An exposed strand edge offers a binder backbone hydrogen bonds, but the side chains around it make competing demands. On 6-carboxy-5,6,7,8-tetrahydropterin synthase from Planctomycetota, such an edge lies near a charged helix and a partly hydrophobic loop, so a binder has to cover greasy surface without stranding charges away from water.

The target sequence is: MRDFHIRIGGDGLGFHASHFIVWKNGACERLHGHGYRVSAEVHGPLDEDQCVFDFYVVRDALKKILADLDHRVLLPTKHPSVTVAERPGEVEVVHGDRRWVFPADDCLLLPIGNTTTELLAEYVGRRLRDALKSCGGTLPGLIRIEIGEGAGCSAVCELAE

The starting minibinder, 63 residues long, is: MIEIKNRDDAVEFIFSQGYDPDDYDVISVEFSDDGSTVIIQLRRKDGSATITAIYSSDSYYRR

Predicted structure:
């Protein structure tokens, strides 16, 4: 089976979000933000129209995923030392002596252990794969997500079929 | 916080950041020729994902 790919990237594919990292030793960053640049590859054989996937379907799916992340406070629900509690209209976050309370609409709760660029890339990749699987027709092959957050720092997640 | 000088440091760094060692393996650690960049490859144990993370020496202290 021949393996081809399409690549979606460039201007307008990204998001801005706020977060902080909590290391296992208990060190905790101050709340801060990044502009994230995102690109994606979708791999697979050619379909009956000689395409891997429709470019616009992939781009639109990716843009919807990134829009959910954009202008949010990203919060990890799987971190062992961070408590994220949803209450009416707000989210309370506790780590050690630190406490934050945010309007609920400002937050995105992510099922990941820390809001690292690496785990965000995996999260985006899994959401993209799920979105493309729900389109019907050919299932996507390998999906590759790259997220960059600044000079010299990036993460790539490659999801197998 | 964590200075990454070798593979053992990279393993400690990765698992301090929310990767569960029951779910992931570190499969490679590469340093750039000038030592300014470290590249760490992870693979999920079930084979579903490979992650390549690239860190500059200044940025892995501030995420």
């Amino acid at each position: 089976m021949r393996d081809f790919h399409i690549r979606i990237g460039g201007d307008g594919l990204g998001f801005h979000a706020s977060h902080f990292i909590v290391w296992k030793n208990g060190a905790c960053e101050r709340l801060h933000g990044h502009g994230y640049r995102v690109s994606a590859e979708v791999h697979g054989p050619l379909d009956e129209d000689q395409c891997v996937f429709d470019f616009y379907v992939v781009r639109d799916a990716l843009k919807k995923i990134l829009a959910d992340l954009d202008h949010r406070v990203l919060l990890p629900t799987k971190h062992p030392s961070v408590t994220v509690a949803e209450r009416p209209g707000e989210v309370e976050v506790v780590h050690g002596d630190r406490r934050w309370v945010f309007p609920a609409d400002d937050c995105l709760l992510l099922p990941i252990g820390n809001t690292t660029t690496e785990l965000l890339a995996e999260y985006v990749g899994r959401r993209l794969r799920d979105a493309l699987k729900s389109c019907g027709g050919t299932l996507p092959g390998l999906i590759r997500i790259e997220i960059g957050e600044g000079a010299g720092c990036s993460a790539v997640c490659e999801l197998a079929e | 916080m964590i200075e990454i000088k070798n593979r053992d440091d990279a393993v400690e760094f990765i698992f301090s950041q929310g990767y569960d060692p029951d779910d992931y393996d570190v499969i490679s650690v590469e340093f750039s020729d000038d030592g300014s960049t470290v590249i760490i490859q992870l693979r999920r144990k079930d084979g579903s994902a490979t992650i390549t993370a690239i860190y500059s020496s200044d940025s892995y202290y501030r995420r």

Every structure and binding effect here is computed, not measured.

At the start, the binder's third strand pairs with the target's edge at Ser154, Val156 and Glu158. Its first helix meets the target loop carrying Trp23, and several of its side chains face Glu118 and Glu122 on the target helix. Each mutant is made from, and compared with, the current lead.

What does Ile54Thr do in the binder's third strand? It is expected to enhance affinity, and the mutant becomes the current lead. Both residues make the same backbone hydrogen bond with target Ser154, so the contacts don't explain the gain. Threonine may help by keeping a strand-friendly branched shape while being more polar.

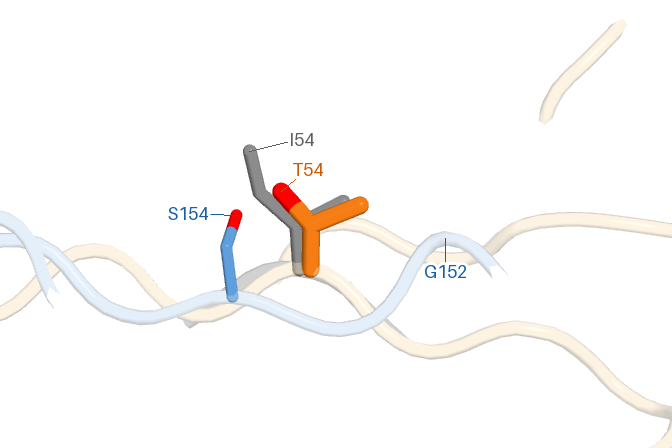
Ile54Thr beside target Gly152 and Ser154, with the old side chain gray, the new one orange and target residues blue. Here and below, any dashes link polar atoms that lie close in one sampled model; only those that persist from model to model count as bonds in the text.

How does Gln17Ile fare in the binder's first helix? This mutant is predicted to bind more weakly. Glutamine rests against target Trp23 and makes a backbone hydrogen bond to Asn114. With isoleucine, the complex cannot be modelled reliably, leaving the cause unclear.

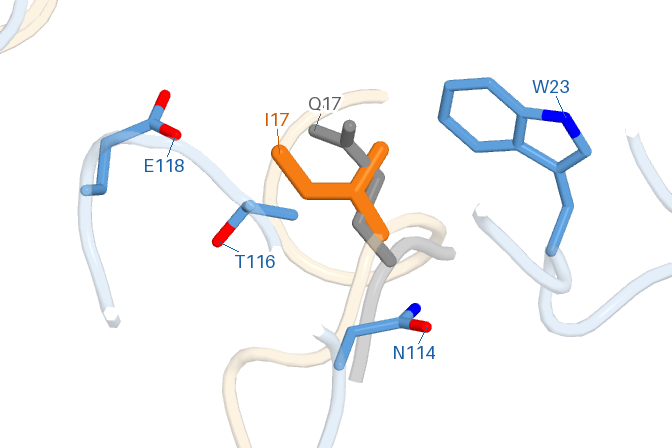
Gln17Ile with target Trp23, Asn114, Thr116 and Glu118.

What about Tyr55Arg, back on the pairing strand? It is expected to hurt. Tyrosine both lies against target Glu118 and hydrogen bonds to it. Arginine could in principle pair with that acid, but the mutant finds no dependable placement, suggesting that a flexible cation is a poor stand-in for the ring.

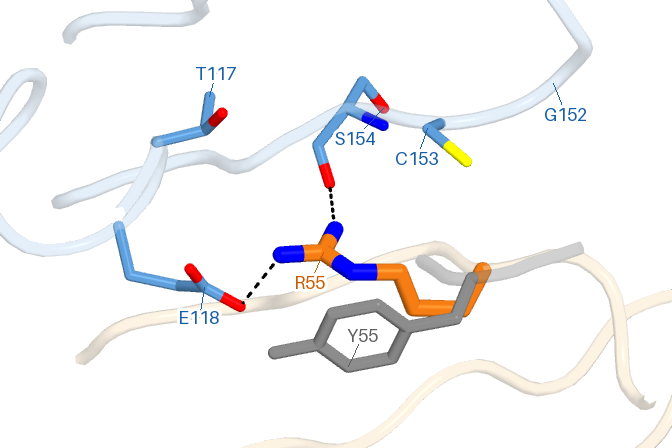
Tyr55Arg near target Glu118, Cys153 and Ser154.

What happens with Arg63Leu, at the binder's last residue? Predicted binding is worse. Arginine forms salt bridges with target Glu118 and Glu149, leans on Ile21, Trp23 and Thr116, and makes backbone hydrogen bonds to His19, Glu29 and His34. Leucine cannot supply the salt bridges, which may be why its complex is uncertain.

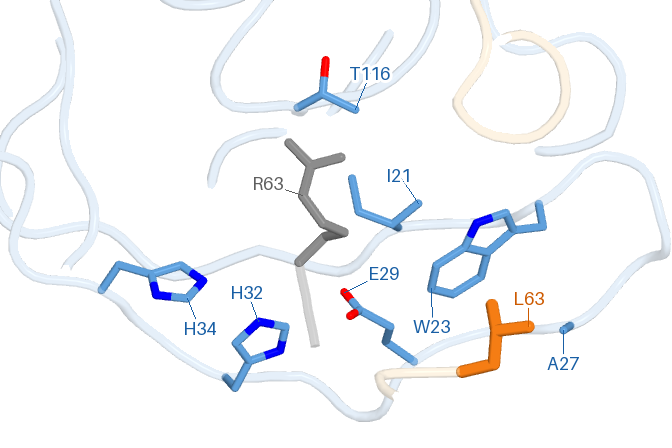
Arg63Leu overlaid on the earlier design's pose, among target Ile21, Trp23, Glu29 and Thr116.

How does the third strand respond to Ala49Glu? The substitution is expected to reduce affinity sharply. Alanine only grazes target Glu122, Arg126 and the stretch from Cys157 to Leu159. The mutant has no trustworthy binding geometry, but a larger, negative side chain could plausibly be crowded here and repelled by Glu122 and Glu158.

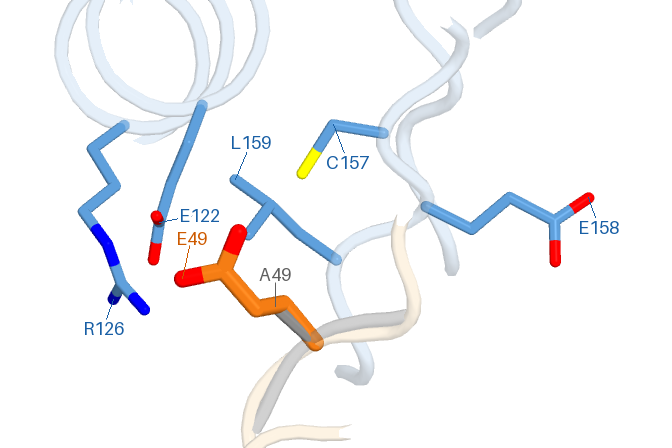
Ala49Glu overlaid on the earlier design's pose, near target Glu122, Arg126 and Glu158.

What comes of Arg44Asn in the binder's second strand? The mutant is inferior by the score. Arginine forms a salt bridge with target Glu122 while sitting near the like charge of Arg126, whereas asparagine scarcely reaches either. The attraction seems to be worth more than the repulsion costs.

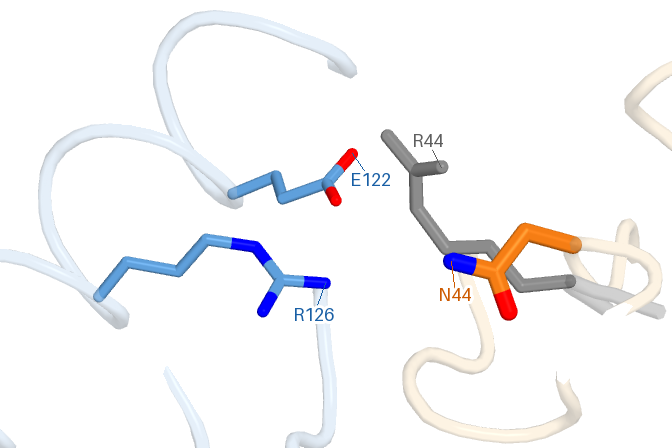
Arg44Asn facing target Glu122 and Arg126.

Does Met1Asp, at the binder's amino terminus, make a difference? It is predicted to bind worse. Methionine has no consistent contact with the target, and the mutant cannot be placed with confidence, so the contacts offer no explanation.

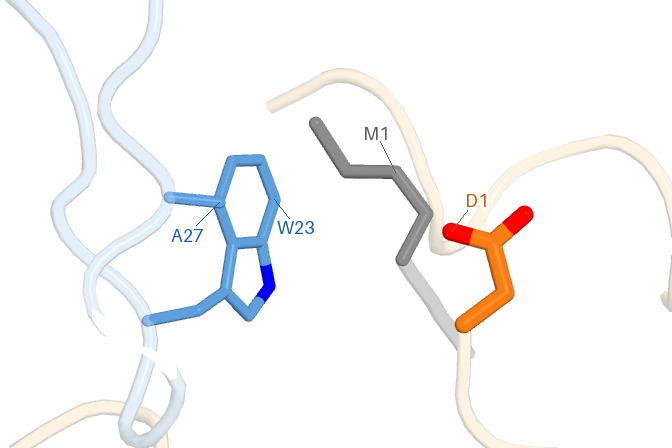
Met1Asp with target Trp23 and Ala27.

What does Ala49Pro do? It is expected to hurt badly. Alanine's light contact with the target helix and strand gives way to an uncertain complex. Proline lacks an amide hydrogen and restricts the backbone, so it may distort the pairing strand. Together with the glutamate result, this suggests a need for a small residue that tolerates strand geometry.

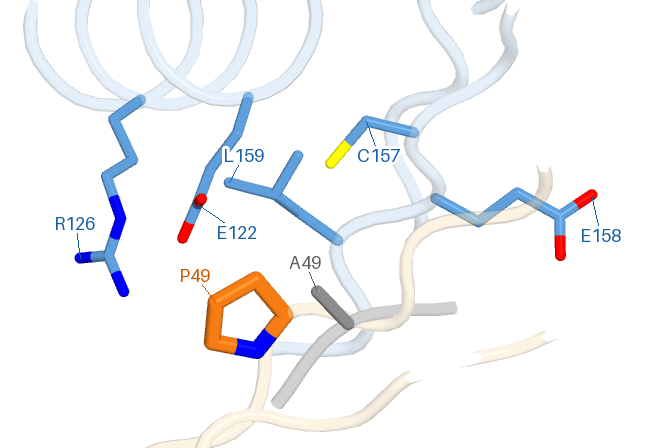
Ala49Pro near target Glu122, Arg126 and Cys157 through Leu159.

Where does Arg63Ala leave the binder? It is predicted to bind far more weakly, and no reliable arrangement emerges. A methyl group can replace neither arginine's salt bridges nor its contact with target Ile21, Trp23 and Thr116. Losing both charge and bulk may explain why the penalty exceeds leucine's.

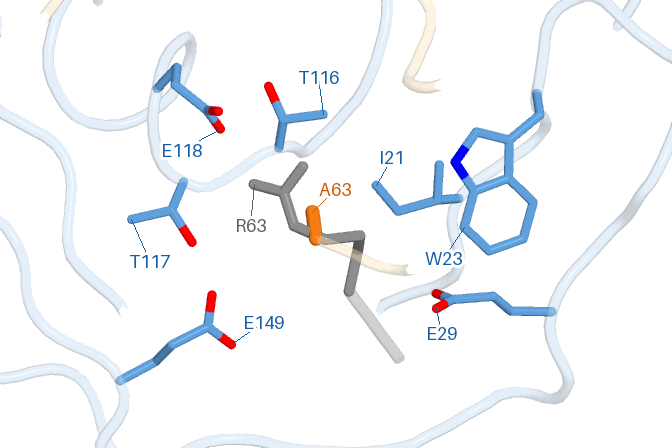
Arg63Ala among target Ile21, Trp23, Glu118 and Glu149.

And Arg63Tyr? This mutant is far inferior by the score, and its placement is also unresolved. Tyrosine is large but cannot form salt bridges with target Glu118 and Glu149. Bulk alone appears insufficient, and the current lead seems to favor arginine's combination of charge and flexible reach.

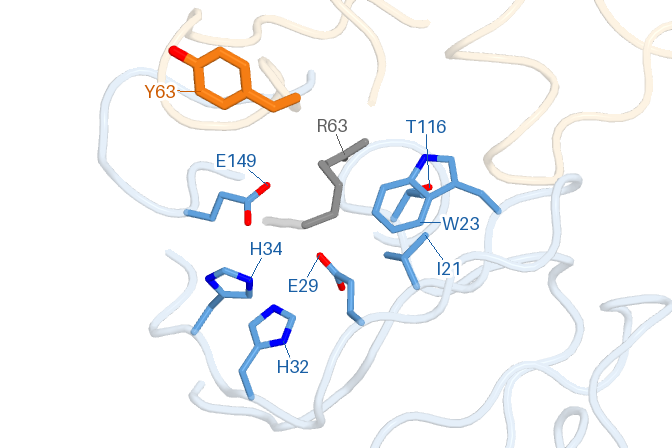
Arg63Tyr overlaid on the earlier design's pose, near target Ile21, Trp23, Thr116 and Glu149.

What follows from Tyr19Pro, in the loop after the binder's first helix? The mutant is predicted to bind more tightly and becomes the current lead, retaining Thr54. Like tyrosine, proline sits against target Glu118 and Leu119. Elsewhere, binder Gln17 switches from packing against target Trp23 to hydrogen bonding with it, binder Ala53 loses contact with Glu118, and binder Arg63 loses its hydrogen bond to His19. These shifts don't obviously add up to a gain, but proline may stiffen the loop in a useful shape.

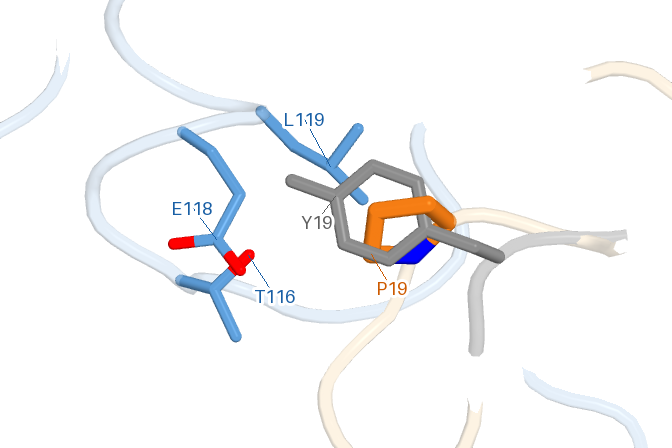
Tyr19Pro beside target Thr116, Glu118 and Leu119.

How does Ile14Lys play out in the first helix? It is expected to reduce affinity. Isoleucine only brushes target Glu118, while lysine presses against it and forms a salt bridge. However, binder Pro19 loses its contacts with Glu118 and Leu119, and binder Gln17 trades its hydrogen bond to Trp23 back for packing. The new charge pair apparently does not repay the disturbance around it.

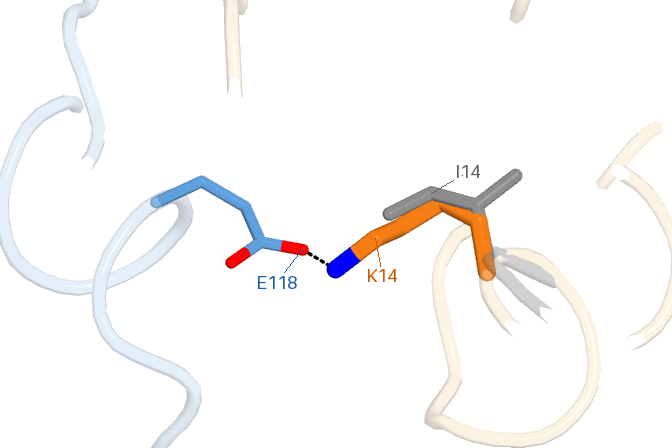
Ile14Lys next to target Glu118.

Does Asp23Glu, in a binder loop, change anything? Predicted binding is about the same, so aspartate stays. The charge is conserved, and neither residue keeps a steady contact with the target.

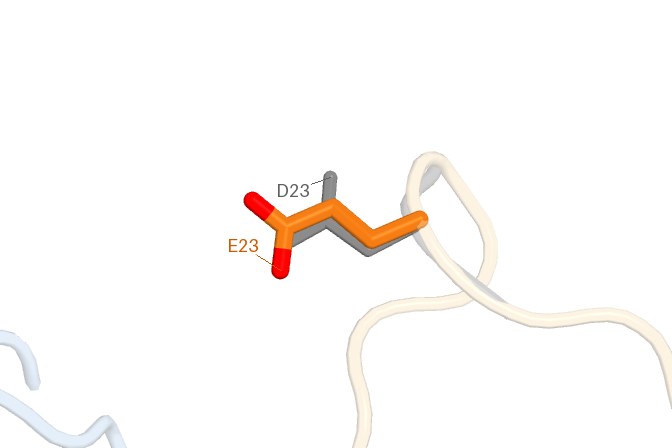
Asp23Glu, with no target residue close enough to draw.

What about Ser56Thr in the third strand? The score is essentially level, and serine is kept. Serine nestles against target Gly152, whereas threonine only skims Ala151 and Gly152, so its extra methyl group seems to find nothing useful to do.

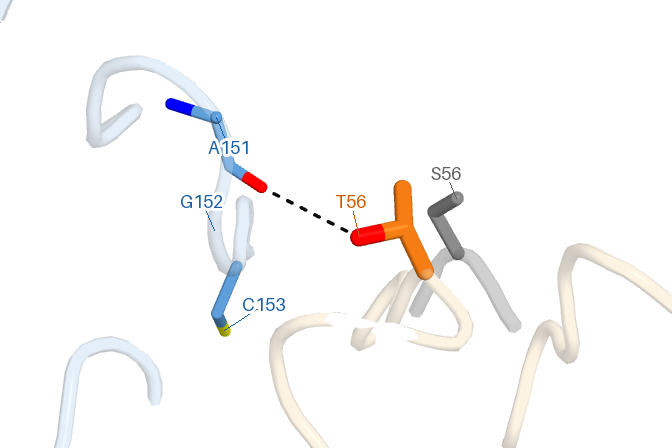
Ser56Thr beside target Ala151, Gly152 and Cys153.

How does Gln17Ile fare when made in the current lead? It is predicted to bind far better and is carried forward. Isoleucine gives up the hydrogen bond to target Trp23, keeps the backbone bond to Asn114, and settles against Ile21, Trp23 and Thr116. Binder Phe13 also gains contact with Trp23, and binder Ala53 returns to Glu118, although Pro19 lets go of target Leu119. Burying the hydrophobic patch probably drives the gain. The same substitution was expected to hurt earlier, and the two backgrounds differ only by Tyr19Pro, so proline may let the helix present isoleucine more favorably.

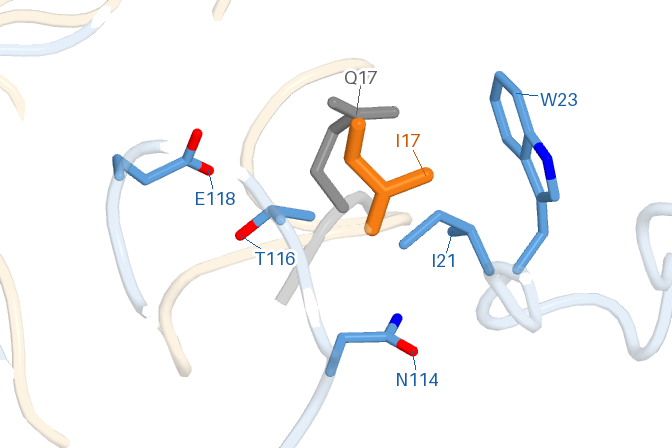
Gln17Ile among target Ile21, Trp23, Asn114, Thr116 and Glu118.

What does Ile17Leu do at that same spot? It is expected to reduce affinity, so isoleucine remains. Leucine keeps the contacts with target Trp23, Thr116 and Asn114 but misses Ile21, and binder Ala53 again loses Glu118. Since the two residues are isomers, the position of the branch probably decides the fit.

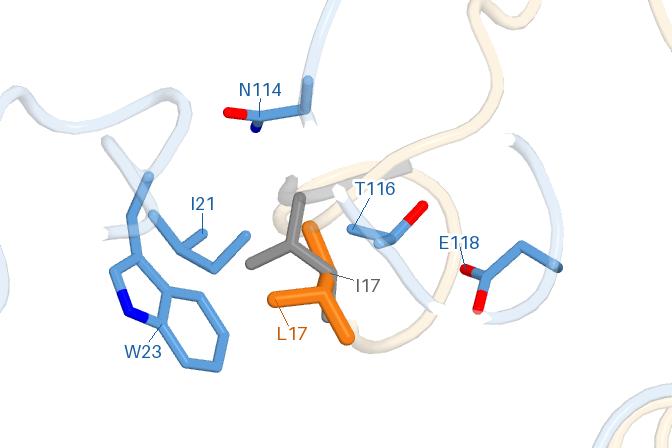
Ile17Leu among target Ile21, Trp23, Asn114, Thr116 and Glu118.

The best design overall is Gln17Ile + Tyr19Pro + Ile54Thr, which has a confidently modelled interface and is predicted to bind far better than the start.

Its sequence is: MIEIKNRDDAVEFIFSIGPDPDDYDVISVEFSDDGSTVIIQLRRKDGSATITATYSSDSYYRR

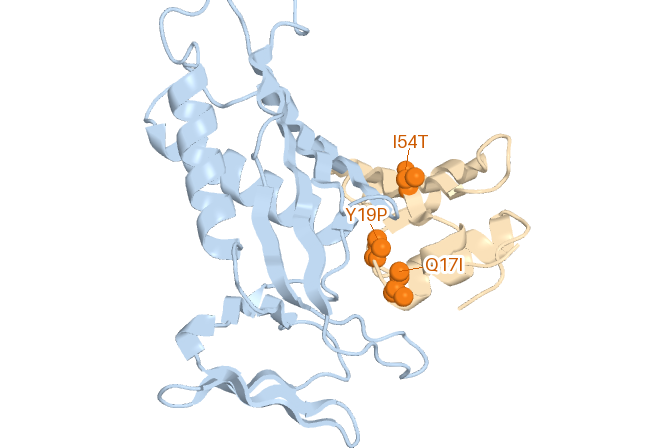
The final complex, with the target pale blue, the binder pale orange, and the side chains from Gln17Ile, Tyr19Pro and Ile54Thr as orange spheres.

For this target, the predictions favor a binder strand whose backbone pairs with the exposed edge through Thr50, Thr52 and Thr54, with a small alanine at position 49. They favor covering the target's Ile21, Trp23 and Thr116 with isoleucine at binder position 17, flanked by Phe13 and with proline at 19. On the target helix, Glu118 is met by the ring and hydroxyl of binder Tyr55 and by nonpolar Pro19, Ile51 and Ala53, while Glu122 takes a hydrogen bond from binder Tyr24 and a salt bridge from Arg44. Arginine beats every replacement tried at binder position 63, but those comparisons precede Tyr19Pro. It is absent from the final contacts, where binder Tyr60 engages target Glu149, so its role there is uncertain.

The predictions disfavor glutamate or proline at binder position 49, giving up the charge at 44, and putting a cation at 14 or 55 merely because a target acid is close. They also suggest that a substitution rejected once can deserve another look after a neighbor changes.